# Minibinder design review: C-deglycosylation enzyme beta subunit

Target, the beta subunit of a C-deglycosylation enzyme from Bacteroidota: MGPLDKFILRDDSLRATATGFELQFHSHWYRSLPLSCMNCKASIDGEGIDEKNIYIEANGNKYPFNEIATQYNEWLFITDAATLHVSHEPLERGKDYTVEFKLDLFIPYIIVSAEGKTLLASSTVTKKLNCQ

Starting minibinder, 70 residues: GYSYEEYFSTKEFRRIRRVVERVLKENPGASDDEIFDLSVEELEKLGLVTDENSMAAMYAVSFLIHELRQ

Predicted structure:
């Protein structure tokens, strides 16, 4: 959709871990945003990932994903990676997986209706990623 | 998809790039948000940002900060 959507997932964004996998992503918005203005959903080979199995990491700090709405102090610009740490059956290194990733950005300073509704900048990326 | 090429000629994009380059050089300790704000302010002064292209200009600035910081 937008000109920065191509940066959301890099080719090396998917990495196996002993307890599951990591998925890195980047914001597609042109200003920095705090984690509290973000939400996302991911699937691997059509399997949706339950957010209770996710920690999100930004700037070296990890939070349970269900606490993302309160993380006003963790800011990301497009150059900063965020990492989802997912508890899951470990992925196989070197194998390709189809990742679908939806990123929702809530833009509190852009009003799009007379009633005061703020802009929701959403993008969904589907990409075959080689697991690192 | 959505591209700054739809809003800016090659010449205009080079002017935007030179602004971002200058702001980066003049502000070596600045955060990405500070560089973004300074760059957009300068583009407004130069008349490169209008109501019609403002979002495209902001996307162009952020793309260039990404590319120039490598």
């Amino acid at each position: 959709m937008g000109p920065l959507d191509k940066f959301i997932l890099r080719d090396d964004s998917l990495r196996a871990t002993a307890t599951g996998f990591e998925l890195q992503f980047h914001s597609h918005w042109y200003r920095s945003l705090p984690l509290s203005c973000m939400n996302c959903k991911a699937s691997i080979d059509g399997e949706g990932i339950d957010e209770k199995n996710i920690y999100i990491e930004a700037n070296g700090n990890k939070y349970p994903f269900n606490e993302i709405a309160t993380q006003y102090n963790e800011w990301l610009f497009i150059t900063d990676a965020a990492t989802l740490h997912v508890s899951h059956e470990p992925l196989e290194r070197g194998k390709d997986y189809t990742v679908e990733f939806k990123l929702d950005l809530f833009i509190p300073y852009i009003i799009v209706s007379a009633e005061g509704k703020t802009l929701l900048a959403s993008s969904t990326v589907t990409k075959k990623l080689n697991c690192q | 998809g959505y591209s700054y090429e739809e809003y800016f000629s090659t010449k205009e994009f080079r002017r935007i790039r030179r602004v971002v380059e200058r702001v980066l050089k003049e502000n070596p300790g600045a955060s990405d948000d500070e560089i973004f704000d300074l760059s957009v302010e300068e583009l407004e002064k130069l008349g490169l940002v209008t109501d019609e292209n403002s979002m495209a200009a902001m996307y162009a600035v952020s793309f260039l900060i990404h590319e120039l910081r490598q």

The site consisted mostly of loops. Binder helix 2 met target Y30, R31, S32, F77 and T79, while helix 3 lay across target P3, L4, F7 and Y30 and also reached F77 and T79.

All structures and binding effects here came from computation, and none was measured in an experiment. Each variant was built on the best design so far, the incumbent, and compared with it.

## Helix 2 and the target's Y30–S32 loop

The first variant was D33S+F36V. Binder D33 had hydrogen-bonded to target S32, including its backbone, and F36 had rested against target Y30 and R31. The result was a predicted loss. No reliable binding pose emerged; shortening both side chains may have loosened the hold on this loop.

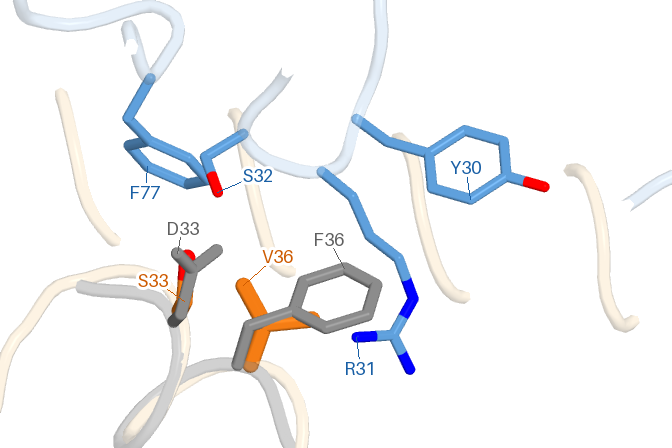
D33S+F36V overlaid on the incumbent's pose, with old side chains gray, new ones orange, and target Y30, R31, S32 and F77 blue. Each close-up shows one of several predicted models, with close polar atoms joined by dashes; some don't hold up in repeat predictions, and the text doesn't count them.

D33S+M58L paired the same serine with a change at binder M58, which had contacted target Y30. It scored below the incumbent and could not be placed with confidence. The shared D33S was a plausible cause, though it was never tested alone.

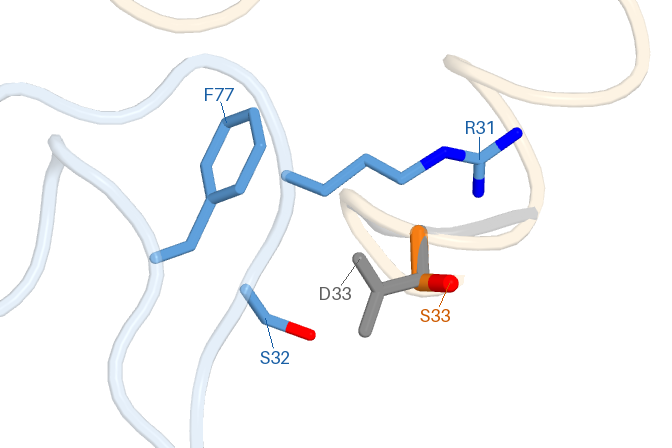
D33S on the incumbent's pose, near target R31, S32 and F77.

In D37I+E67R, binder D37 had formed a salt bridge with target R31, while E67 had only grazed target F7. The pair was predicted to impair binding. Its pose was uncertain, but isoleucine cannot supply the charge that paired with the arginine.

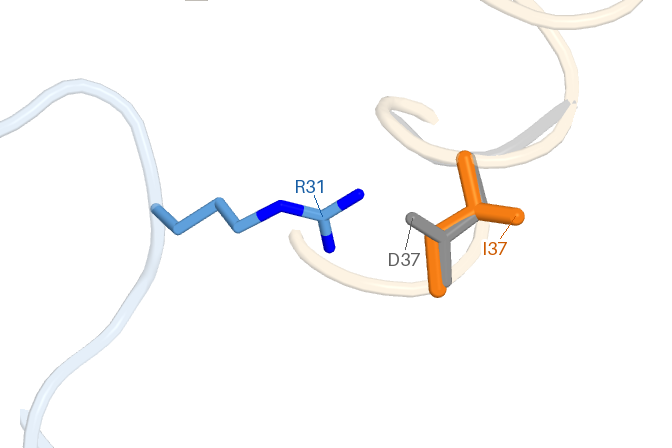
D37I on the incumbent's pose, beside target R31.

D37W+H66W put tryptophan at both the salt-bridge position and binder H66, which had lain against target F7 and T79. This was predicted to destabilize the complex. Without a dependable structure, lost charge and excess bulk both remained possible reasons.

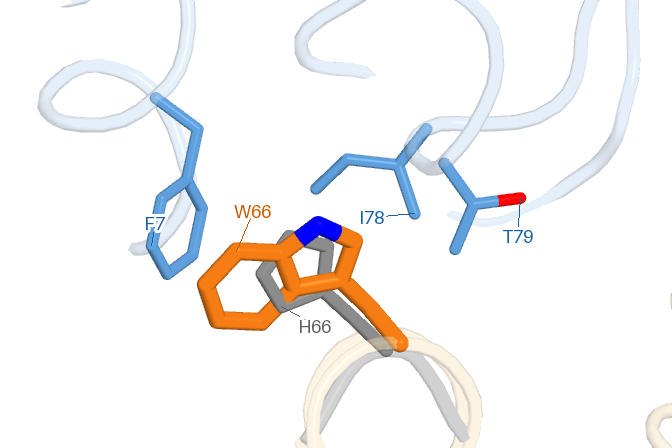
H66W on the incumbent's pose, near target F7, I78 and T79.

## Binder positions 36, 62 and 66

F36I+H66K replaced the binder's phenylalanine at target Y30 and R31 and its histidine at target F7 and T79. The predicted gain was large, and this variant became the incumbent.

I36 kept the contact with target R31. K66 lay along target L4, F7 and I78 and hydrogen-bonded to the backbones of target S27 and I78. Binder D32 gained backbone hydrogen bonds to target I78 and T79, while I65 lost contact with target F77. Lysine probably suited the spot because its hydrocarbon stem can cover nonpolar groups while its amine reaches backbone carbonyls. Its share of the gain could not be separated from that of F36I.

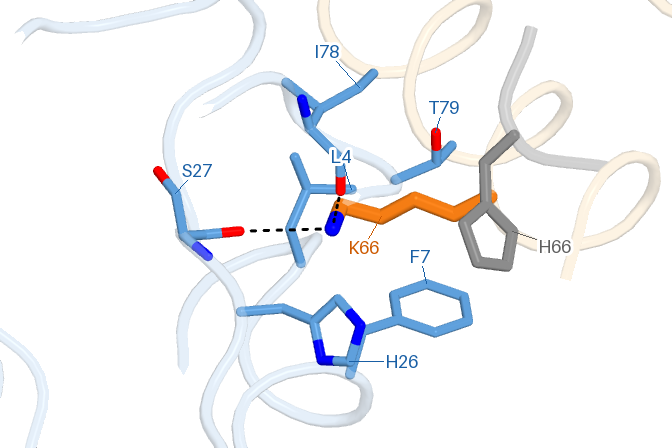
H66K among target L4, F7, H26, S27, I78 and T79.

Next came I36L+S62G. Binder I36 had touched target R31, and S62 had contacted target Y30 and hydrogen-bonded to its backbone. The variant scored above the incumbent, and both changes were carried forward.

L36 reached target Y30 as well as R31, whereas G62 only brushed target L4, Y30 and I78. Binder D33 lost its packing against target R31, as did M55 against target Y30. Leucine may have fitted the loop better, or glycine may have relieved crowding by enough to offset the missing hydrogen bond.

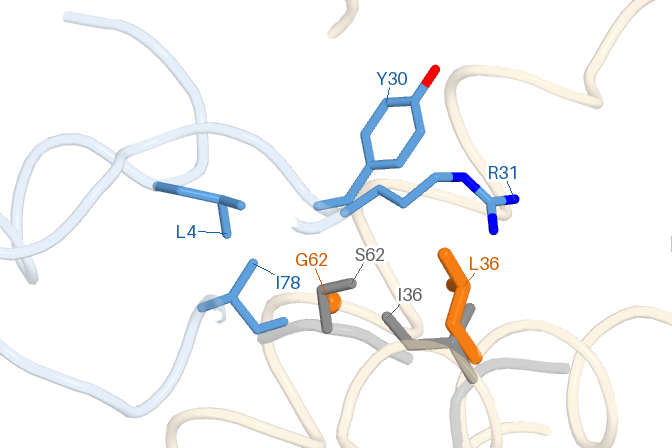
I36L+S62G with target L4, Y30, R31 and I78.

## Helix 3 and the target's N-terminal patch

D33I+Y59M changed binder D33, then contacting target S32 and F77, and Y59, whose ring had spanned target P3, L4, W29 and Y30. A large predicted loss followed, with no trustworthy pose. Removing either the aspartate's hydrogen bonds or the broad aromatic surface could have been responsible.

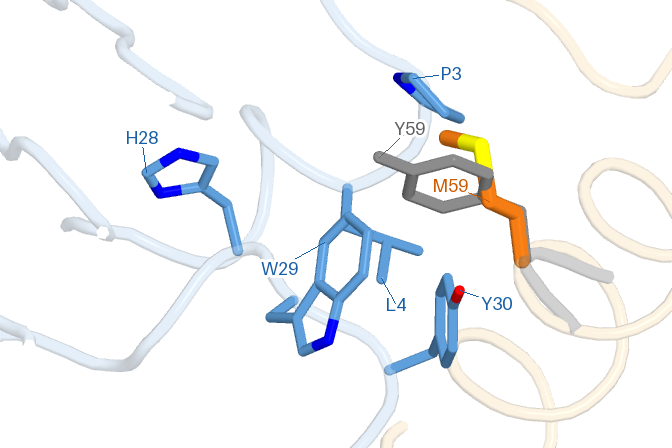
Y59M on the incumbent's pose, near target P3, L4, W29 and Y30.

L36F+G62V restored phenylalanine where leucine had met target Y30 and R31, and added a side chain where glycine had skimmed target L4, Y30 and I78. It scored far below the incumbent, and its placement was unresolved. A branched valine may have been too large for the gap beneath helix 3.

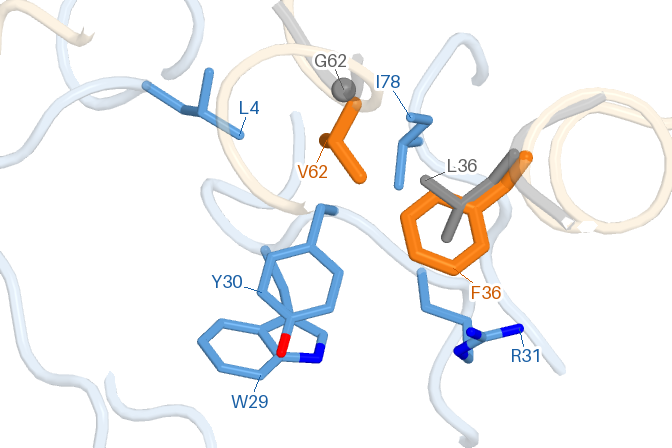
L36F+G62V on the incumbent's pose, with target L4, W29, Y30, R31 and I78.

In Y2G+I65V, binder Y2 had made only glancing contact with target P3, and I65 had leaned on target I78. The changes were predicted to impair binding severely. No reliable pose was found, and these modest contacts did not explain so large an effect.

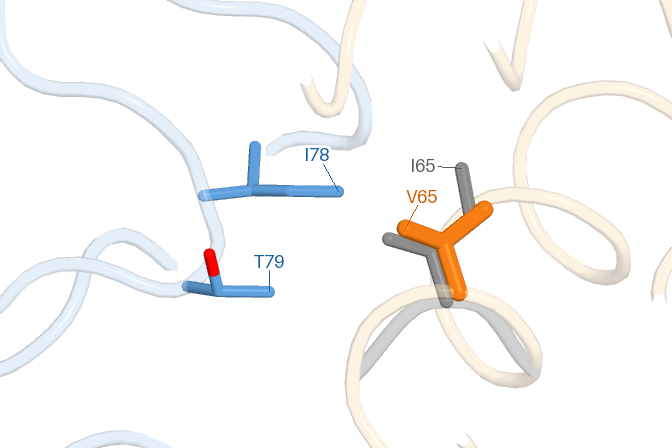
I65V on the incumbent's pose, beside target I78 and T79.

F63E+K66Q altered binder F63, which had covered target L4, K6 and F7, and the lysine that had bridged the backbones of target S27 and I78. It was predicted to destabilize the complex greatly. The binder took a different pose, with E63 against target T79 and Q66 against target F77. A carboxylate probably suited the nonpolar patch poorly, and glutamine lacks lysine's reach and charge.

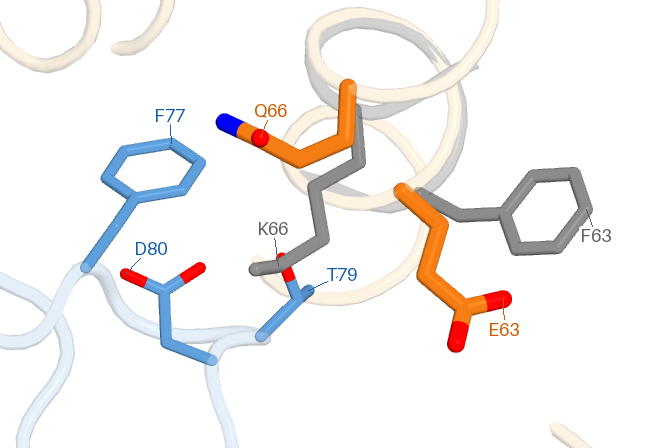
F63E+K66Q near target F77, T79 and D80, with the old binder overlaid on the new pose.

D51K+K66E reversed two binder charges, at D51, a loop residue with no consistent target contact, and at the backbone-binding K66. The predicted loss was large, and the pose was uncertain. K66E was the likelier cause, since glutamate cannot donate hydrogen bonds to carbonyls.

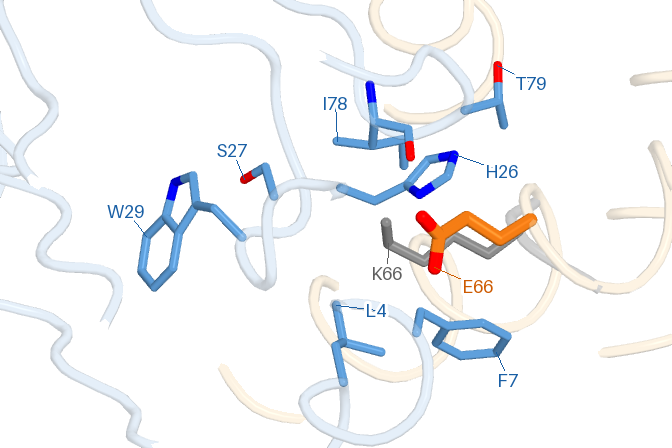
K66E on the incumbent's pose, among target L4, F7, S27 and I78.

Y4F+I65V trimmed binder Y4, which had rested on target P3, and I65, which had rested on target I78. Predicted binding was essentially unchanged, and the incumbent stayed. F4 and V65 kept those contacts, so the lost hydroxyl and methyl groups appeared dispensable. That pointed to Y2G as the source of the Y2G+I65V loss, although the mechanism remained unclear.

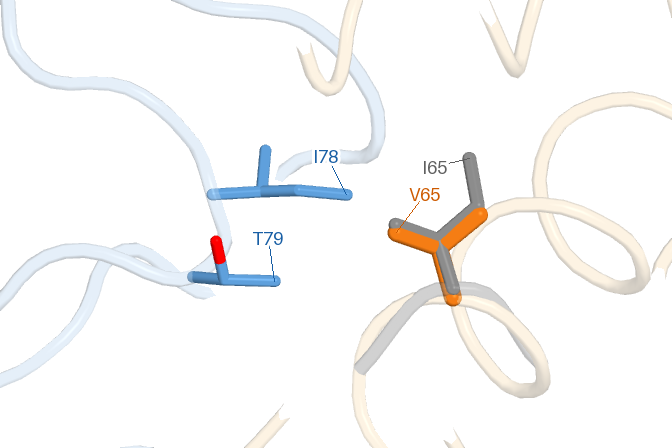
I65V beside target I78 and T79.

## Both helices around target Y30 and R31

D33E+M58E lengthened the binder's hydrogen-bond partner for target S32 and put an acid where methionine had touched target Y30. The variant fell far below the incumbent and gave no dependable pose. The extra methylene may have spoiled the hydrogen-bond geometry, or burying a charge against the tyrosine may have been costly.

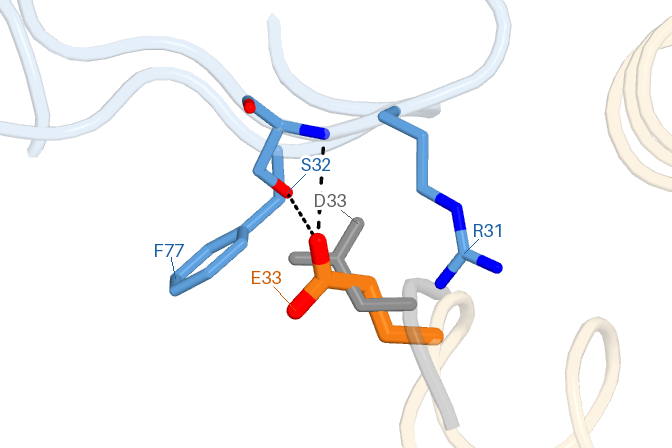
D33E with target R31, S32 and F77.

D37V+G62V placed valine at the binder's salt bridge to target R31 and at the glycine close to target L4, Y30 and I78. Binding was predicted to suffer badly, and the binder could not be positioned reliably. Both positions had featured in earlier losses, so missing charge, crowding or both could have contributed.

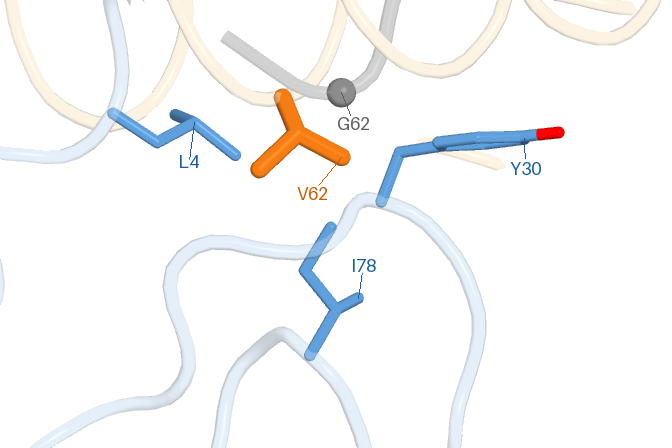
G62V with target L4, Y30 and I78.

L36M+E67R changed the binder leucine on target Y30 and R31 and the glutamate at the fringe of target F7. It brought a large predicted loss, with no credible pose. The contacts offered little explanation, though E67R had now appeared in two losing variants.

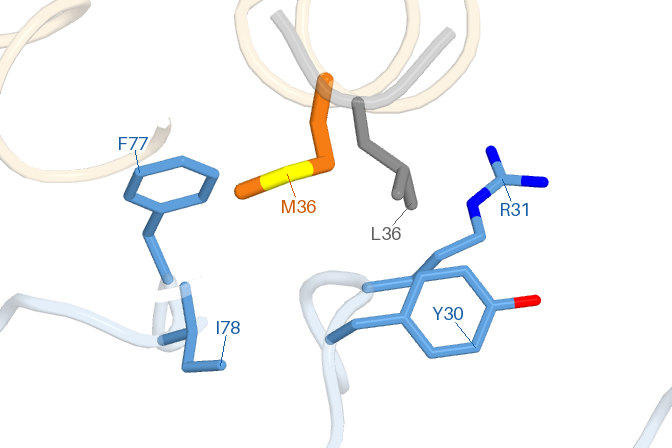
L36M among target Y30, R31, F77 and I78.

D33K+Y59L reversed the binder's charge beside target S32 and removed the ring lying across target P3, L4, W29 and Y30. The pair was predicted to destabilize the complex strongly, and its geometry was unresolved. Lysine may have been repelled by nearby target R31, while leucine offered less surface than tyrosine.

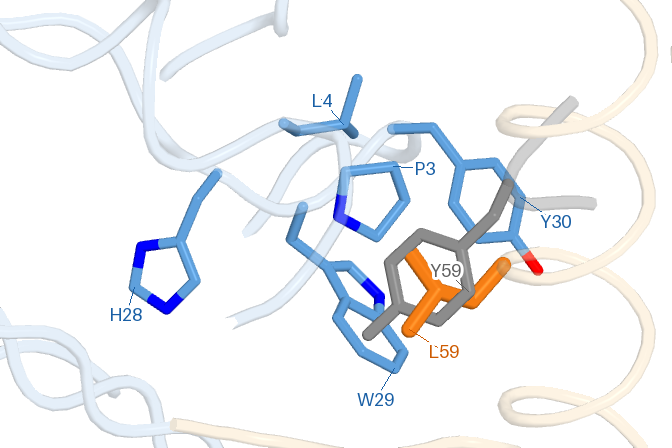
Y59L near target P3, L4, W29 and Y30.

## The flanks at target P3–F7 and F77–T79

Y59I+F63L made two binder aromatics aliphatic; together they had covered target P3, L4, K6, F7, W29 and Y30. It scored far below the incumbent. I59 retained only target Y30, and L63 only target L4. Binder K66 also lost target L4, and binder S31 lost target F77. The smaller side chains apparently could not cover the patch, despite being hydrophobic.

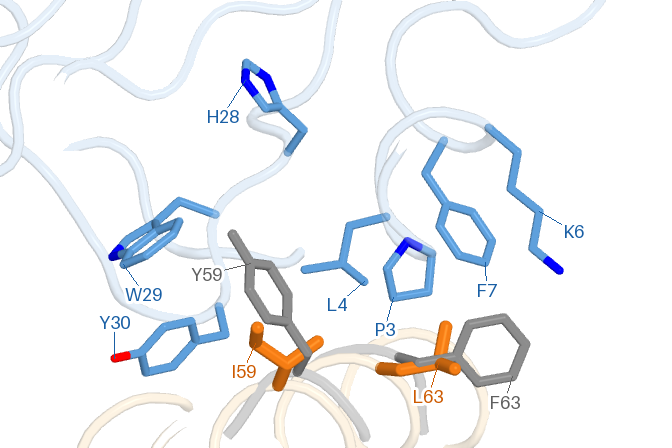
Y59I+F63L with target P3, L4, K6, F7, W29 and Y30.

In D32G+R69L, binder D32 had contacted target F77, I78 and T79 and hydrogen-bonded to the latter two, while R69 had touched target T79. The predicted loss was large. L69 kept its contact, but G32 scarcely reached target I78, and binder S31 and D33 both lost target F77. Removal of the aspartate's hydrogen-bond network was the most likely reason.

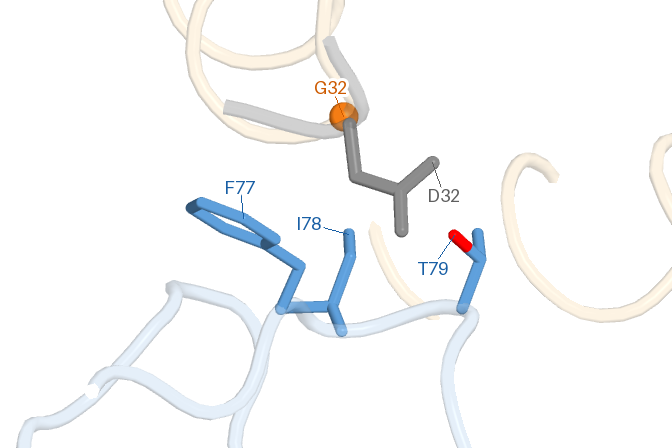
D32G beside target F77, I78 and T79.

## The whole interface

The best design carried F36L+S62G+H66K relative to the start. It scored far above the starting design, and its interface was predicted with confidence.

Its sequence: GYSYEEYFSTKEFRRIRRVVERVLKENPGASDDEILDLSVEELEKLGLVTDENSMAAMYAVGFLIKELRQ

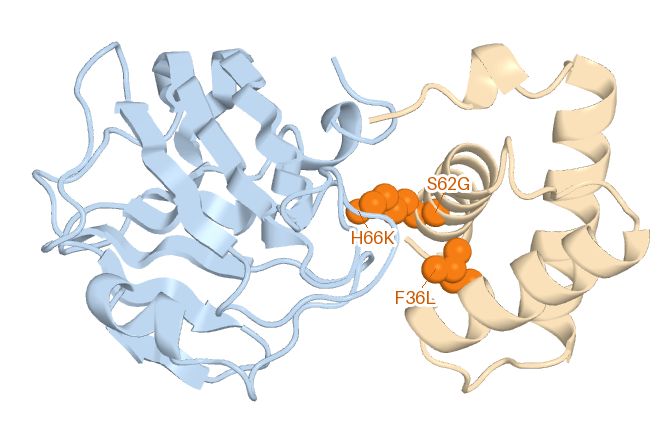
The final complex, with the target pale blue, the binder pale orange, and the F36L, S62G and H66K changes as orange spheres.

On binder helix 3, the predictions favored lysine at 66 to reach the backbones of target S27 and I78, aromatic rings at 59 and 63 to cover the patch around target L4, and minimal bulk at 62, with M58 retained against target Y30. On helix 2, they favored leucine at 36 and three aspartates: D32 for target I78 and T79, D33 for target S32, and D37 for target R31. Binder positions 4 and 65 tolerated conservative trimming.

The predictions disfavored variants that replaced those aspartates, removed the rings at 59 or 63, put valine at 62, or placed acids at 58, 63 or 66. Y2G and E67R also warranted caution despite their slight contacts. Because every variant carried two changes, these preferences for single positions remained inferences.